# Designing a minibinder for an aminomethyltransferase folate-binding domain-containing protein

The target is an aminomethyltransferase folate-binding domain-containing protein from a marine sediment metagenome, possibly just one domain of it.

Target sequence: MATTAITPTPLVRDVVSADILDAAGTVATTPSDGWVIAAPVGPDVDLLLKFLVDATGDTITIKAGDRPPSHLSGLGDLALVLAASDVRYIMVEKGRFLQDDGTFLVVCTDAGTTCYAFTIPKIL

Starting binder, 67 residues: HNDDDDEEEVTVTLKNVPEKDTADAVAAILQILLQQGADAGLEPISISIKVSPDGKEVTLSVRFKRQ

The site includes target strand residues such as L48, Y89 and M91, flanked by target loops around V16 and I123. The binder presents mainly its first strand and first helix. All structures and outcomes here come from computation, with no affinity measured.

Each mutant is compared with the parent, the best design so far, and its replacements carry forward only if it becomes the parent. Replacements always refer to the binder.

## A25L/Q36A/L42F

Is binding impaired by A25L/Q36A/L42F?

Result: No, predicted binding is preserved, and the parent stays. The binder shifts, helix position 25 leaves target Y89, and helix position 36 loses its hydrogen bonds to target D46 and P121. F42, on the second strand, finds no partner. The contacts do not explain the tie.

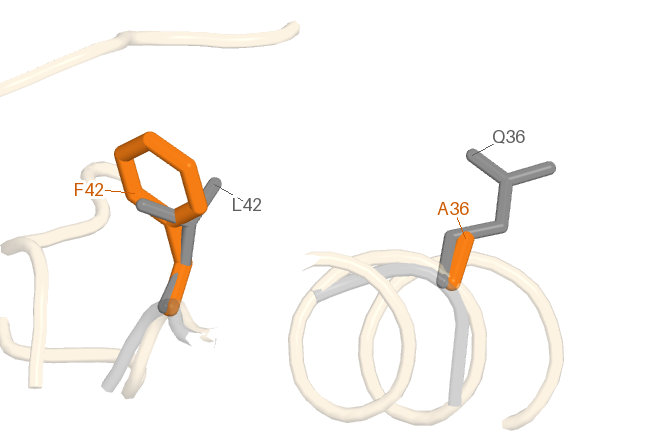
Q36A and L42F, with the old binder overlaid on the new pose and no target residue close enough to draw (in close-ups, old side chains are gray, new ones orange and target residues blue). Only one of the repeated predictions is pictured each time, with dashes for its possible hydrogen bonds; only those that persist from model to model count as bonds in the text.

## V12L/E19K

Would V12L/E19K outcompete the parent for the target?

Result: Plausibly yes, by prediction, and it becomes the parent. On the first strand, leucine reaches target P121, where the shorter valine had no lasting contact. Helix position 19 stays out of contact, so the added nonpolar packing is the likelier cause, though it is not isolated.

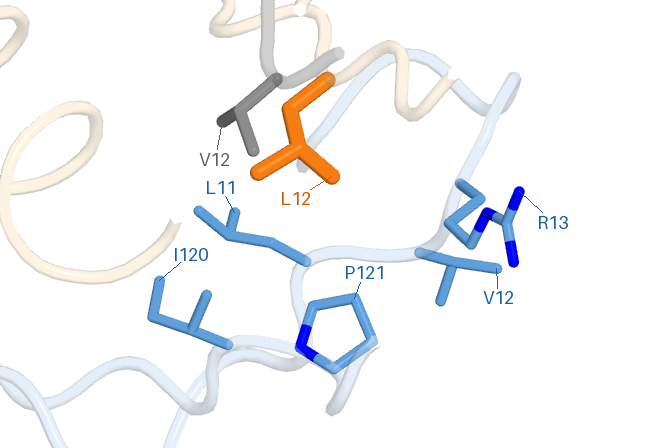
V12L beside target L11, R13, I120 and P121.

## P18H

Is P18H a good or bad idea for binding?

Result: A bad idea; predicted binding drops. The loop proline only grazes target I20, D22 and K50. Histidine rests against target D22, but binder K20 loses its salt bridge to that residue. Proline's rigidity may help shape this loop.

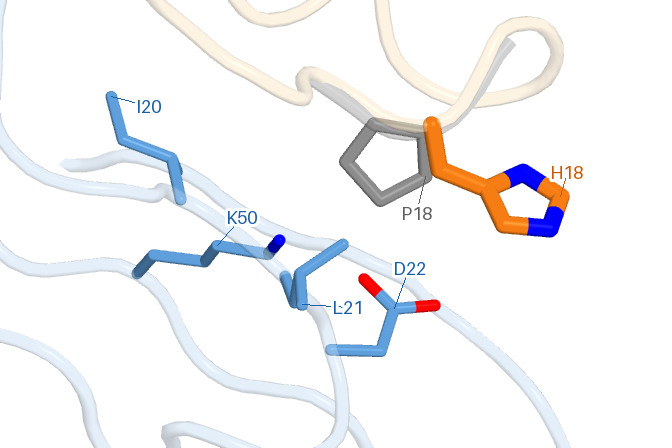
P18H near target I20, L21, D22 and K50.

## V10A/A25K

Does V10A/A25K sacrifice binding strength?

Result: No, modelled strength is preserved, and the parent stays. The binder sits differently, with strand position 10 losing target I123 and helix position 25 losing target Y89. These losses leave the tie unexplained.

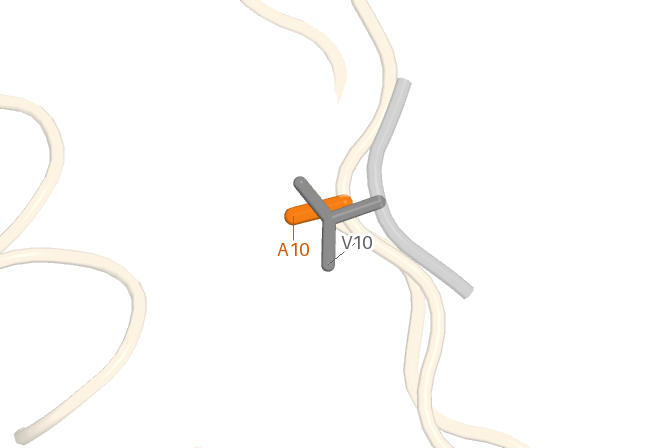
V10A, with the old binder overlaid on the new pose and no target residue in range.

## K15W/P18E/L42F

Does binding suffer with K15W/P18E/L42F?

Result: Yes, it is predicted to suffer. On the first strand, tryptophan keeps the backbone hydrogen bonds but gives up lysine's salt bridge to target D19. Binder E18 puts a negative charge beside target D22, and binder D21 loses target Y89. These costs probably outweigh F42's new contact with target L124.

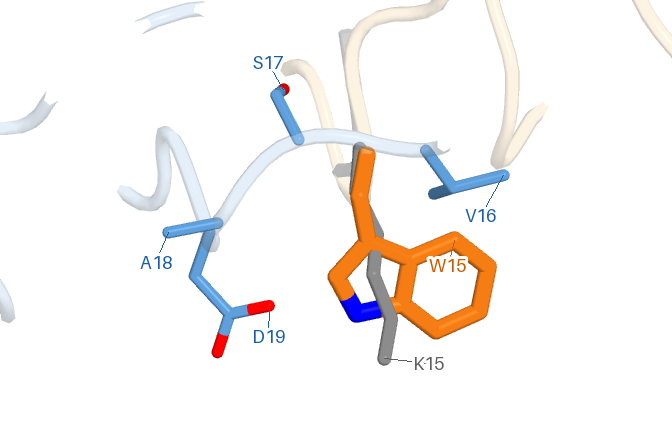
K15W against target V16, S17, A18 and D19.

## T13I

Would T13I beat the parent in a contest for the target?

Result: Plausibly it would, as computed, and it becomes the parent. Threonine on the first strand touches target V16 and pairs backbones with target S17. Isoleucine keeps both, adds another hydrogen bond from its backbone to target S17, and reaches target D14 and V15. A larger, strand-friendly nonpolar side chain appears to suit these valines.

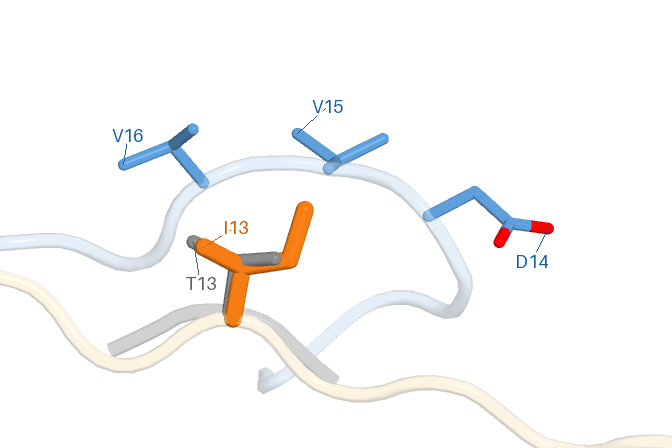
T13I alongside target D14, V15 and V16.

## D21E/Q36K/E57L

Is D21E/Q36K/E57L a good move for binding?

Result: Yes, predicted affinity rises, making this the parent. On the helix, lysine 36 replaces glutamine's hydrogen bond to target D46 with a salt bridge and bonds to the backbone of target D44 and P121. Binder E21 keeps its ties to target K50, V87 and Y89 while escaping the like charge of target D22. Binder L57 loosens its position's contact with target V16. Better charge matching may explain the gain, but no replacement is isolated.

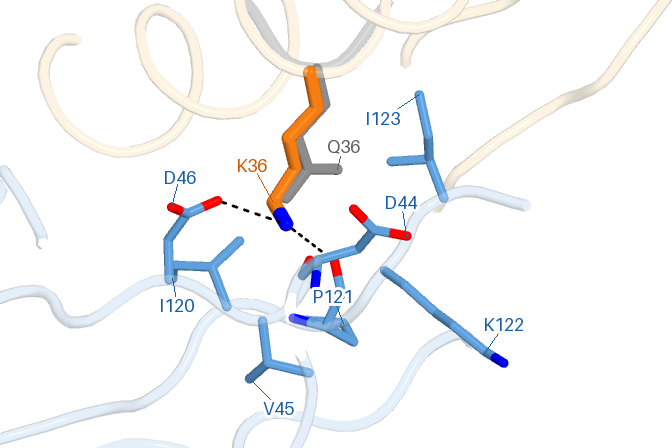
Q36K among target D44, D46, I120, P121 and I123.

## E8I/T22I/D24I

Does E8I/T22I/D24I cost binding strength?

Result: Yes, modelled strength falls. Strand position 8 loses its salt bridge to target R13, and helix position 24 leaves target Y89. The binder docks differently, with I22 touching target L124. The lost charge pair may contribute.

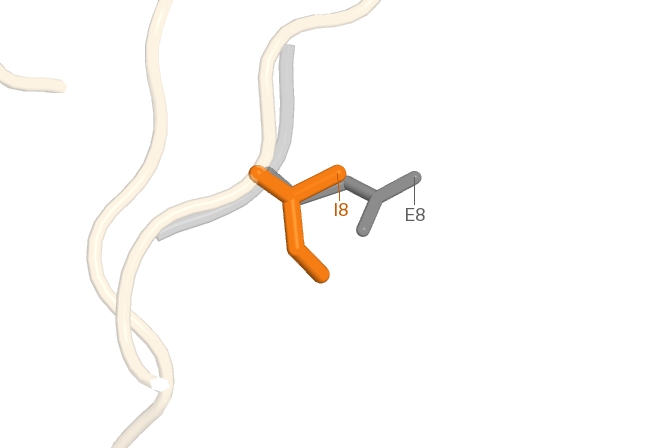
E8I, with the old binder superimposed on the new pose and no target residue near enough to show.

## L12F

Is binding impaired by L12F?

Result: Yes, predicted binding is impaired. Leucine lies against target R13 and P121, whereas phenylalanine holds neither and the binder relocates. The rigid ring probably fits this space poorly.

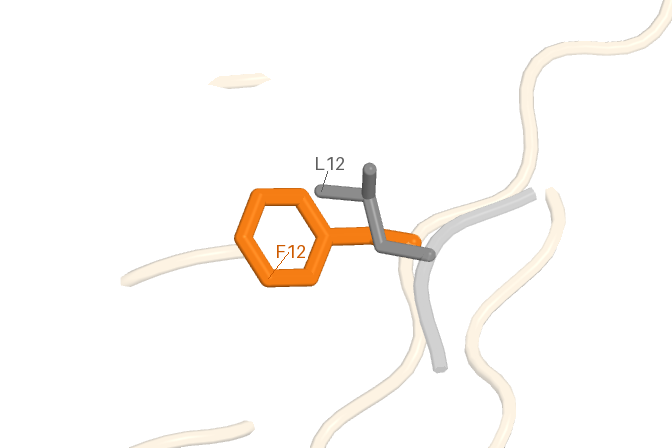
L12F, with the old binder overlaid on the new pose and no target residue in range.

## A28I/S46E/K50R

Would A28I/S46E/K50R outcompete the parent?

Result: Plausibly yes; it is predicted to bind better and becomes the parent. Alanine on the helix only brushes target L48 and Y89. Isoleucine settles against both, plus target I90 and M91, although binder I32 loses target L48. The two second-strand replacements make no lasting contact, so filling this hydrophobic patch is the likely benefit.

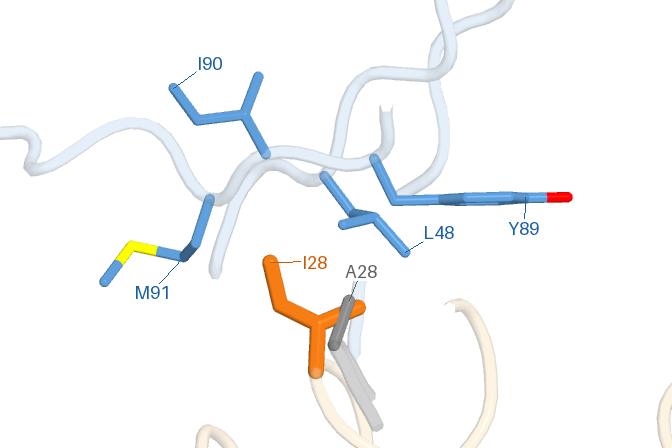
A28I facing target L48, Y89, I90 and M91.

## T11H/K36Y

Is T11H/K36Y good or bad for binding?

Result: Bad; predicted binding drops sharply. In a changed pose, strand position 11 loses its backbone pairing with target D14. Tyrosine keeps none of lysine's bonds around target D46, perhaps because it is bulky and uncharged. Either replacement could be responsible.

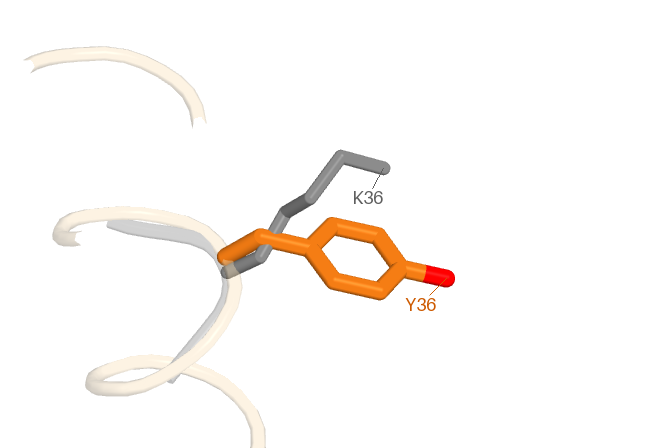
K36Y, with the old binder superimposed on the new pose and no target residue nearby to draw.

## D5P/K20R/I28A

Does D5P/K20R/I28A sacrifice binding strength?

Result: Yes, a great deal of predicted strength. The binder repositions, and alanine 28 only skims target M91, leaving isoleucine's hydrophobic patch unfilled. Loop position 5 and helix position 20 lack stable contacts before and after, though indirect effects remain possible.

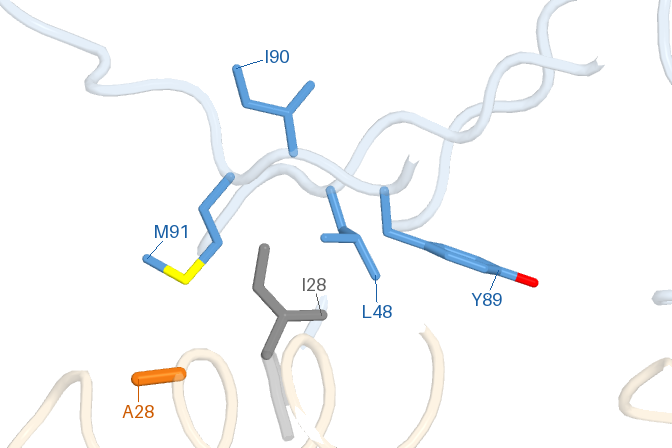
I28A near target L48, Y89, I90 and M91.

## E8R/N16D

Does E8R/N16D harm binding?

Result: Yes, modelled binding weakens. Position 8 loses its salt bridge to target R13, and loop position 16 loses target L21 and a hydrogen bond to target D19. Each new side chain shares the charge of a former partner, so repulsion may drive the altered pose.

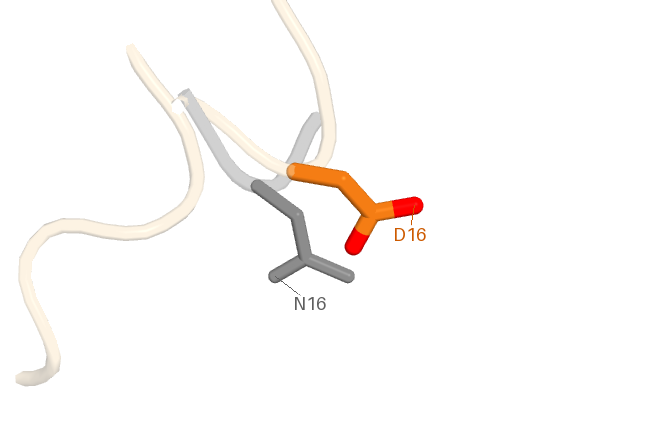
N16D, with the old binder overlaid on the new pose and no target residue in range.

## V10F/L14W/A40E

Would V10F/L14W/A40E win the target from the parent?

Result: No, by prediction it would plausibly lose. The binder moves, position 10 loses target R13 and I123, and position 14 loses target L11. Helix position 40 gives up a faint touch on target L124. Two large rings may overcrowd the first strand's interface.

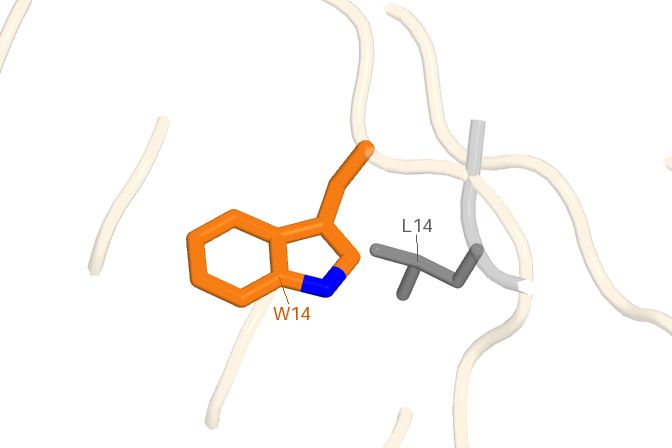
L14W, with the old binder superimposed on the new pose and no target residue close enough to show.

## L12S/N16A/I32L

Is L12S/N16A/I32L a good idea for binding?

Result: No, expected affinity plunges. The pose changes, position 12 loses target R13 and P121, and position 16 loses target D19 and L21. Helix position 32 leaves target D46, M91 and I120. Serine is probably too small and polar, and alanine's side chain cannot hydrogen-bond, but the blame cannot be apportioned.

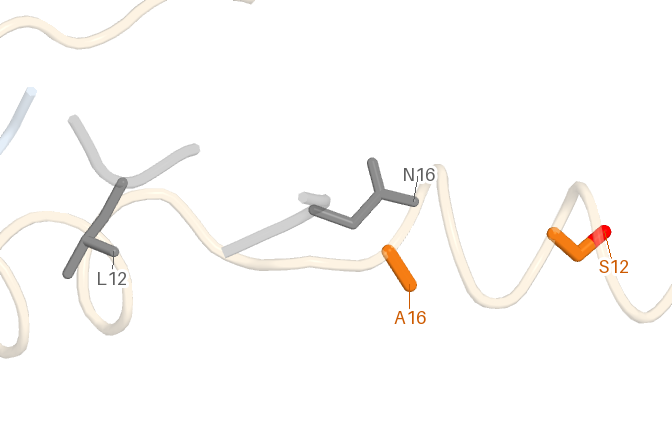
L12S and N16A, with the old binder overlaid on the new pose and no target residue in range.

## I28A/Q31K/I49V

Does I28A/Q31K/I49V give up binding strength?

Result: Yes, predicted strength declines. Alanine keeps only target Y89 from isoleucine's patch, while binder I29 picks up target I120 and binder I32 picks up target L48. Positions 31 and 49 stay out of contact. This loss, like the earlier one with I28A, suggests that isoleucine matters here.

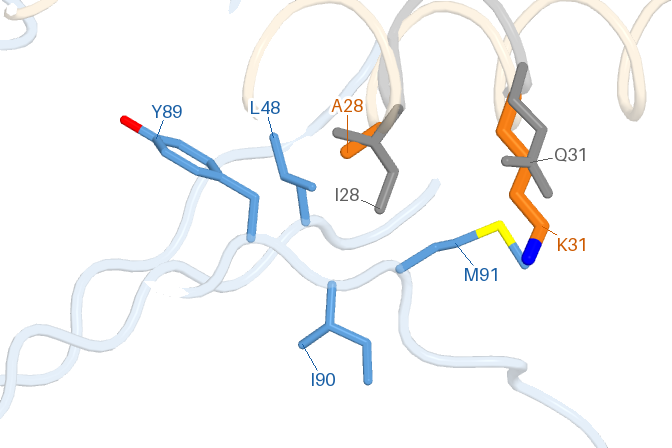
I28A and Q31K, with target L48, Y89, I90 and M91.

## L12Y/I32E/L33I

Is binding impaired by L12Y/I32E/L33I?

Result: Yes, severely, as modelled. The binder docks differently, and none of these positions keeps its contacts. Tyrosine probably shares phenylalanine's poor fit at 12, while glutamate 32 would bring negative charge beside target D46 and the nonpolar M91 and I120. Leucine 33 only grazes target I120 and I123 in the parent.

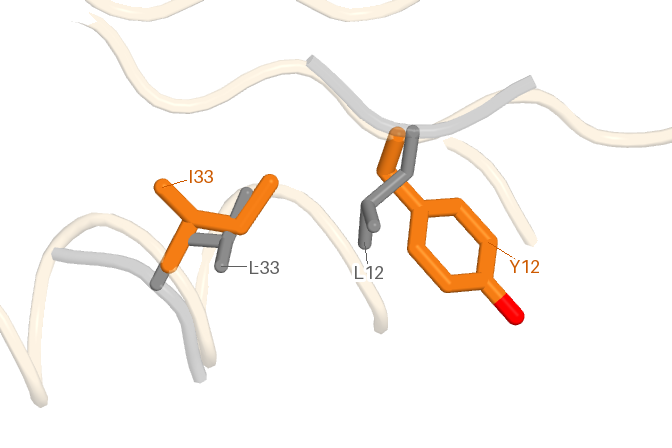
L12Y and L33I, with the old binder superimposed on the new pose and no target residue near enough to draw.

## The best design

The best design carries V12L/T13I/E19K/D21E/A28I/Q36K/S46E/K50R/E57L. It is predicted to bind far better than the start, with a confidently modelled interface.

Final sequence: HNDDDDEEEVTLILKNVPKKETADAVAIILQILLQKGADAGLEPIEISIRVSPDGKLVTLSVRFKRQ

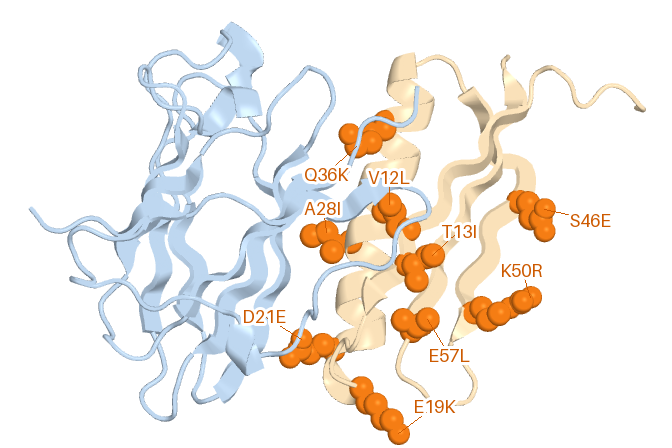
The final complex, with the target pale blue, the binder pale orange and side chains that differ from the start as orange spheres.

## What this target wants

The predictions favor a first strand that pairs backbones with target D14, S17 and I20 and carries medium-sized aliphatic side chains. Binder L12 meets target R13 and P121, and binder I13 covers target V15 and V16. On the helix, they favor isoleucines at 28 and 32, spanning target L48, Y89, M91 and I120.

Around this core, they favor complementary polar groups: binder E8 for target R13, binder K15 and N16 for target D19, binder E21 for target K50 and Y89, and binder K36 for target D46 and the nearby backbone. Most of these preferences are inferred from combined replacements.

The predictions argue against rings or serine at binder position 12, replacing binder P18, shrinking binder I28, crowding the first strand with aromatics, and placing like charges beside target R13, D19, D22 or D46.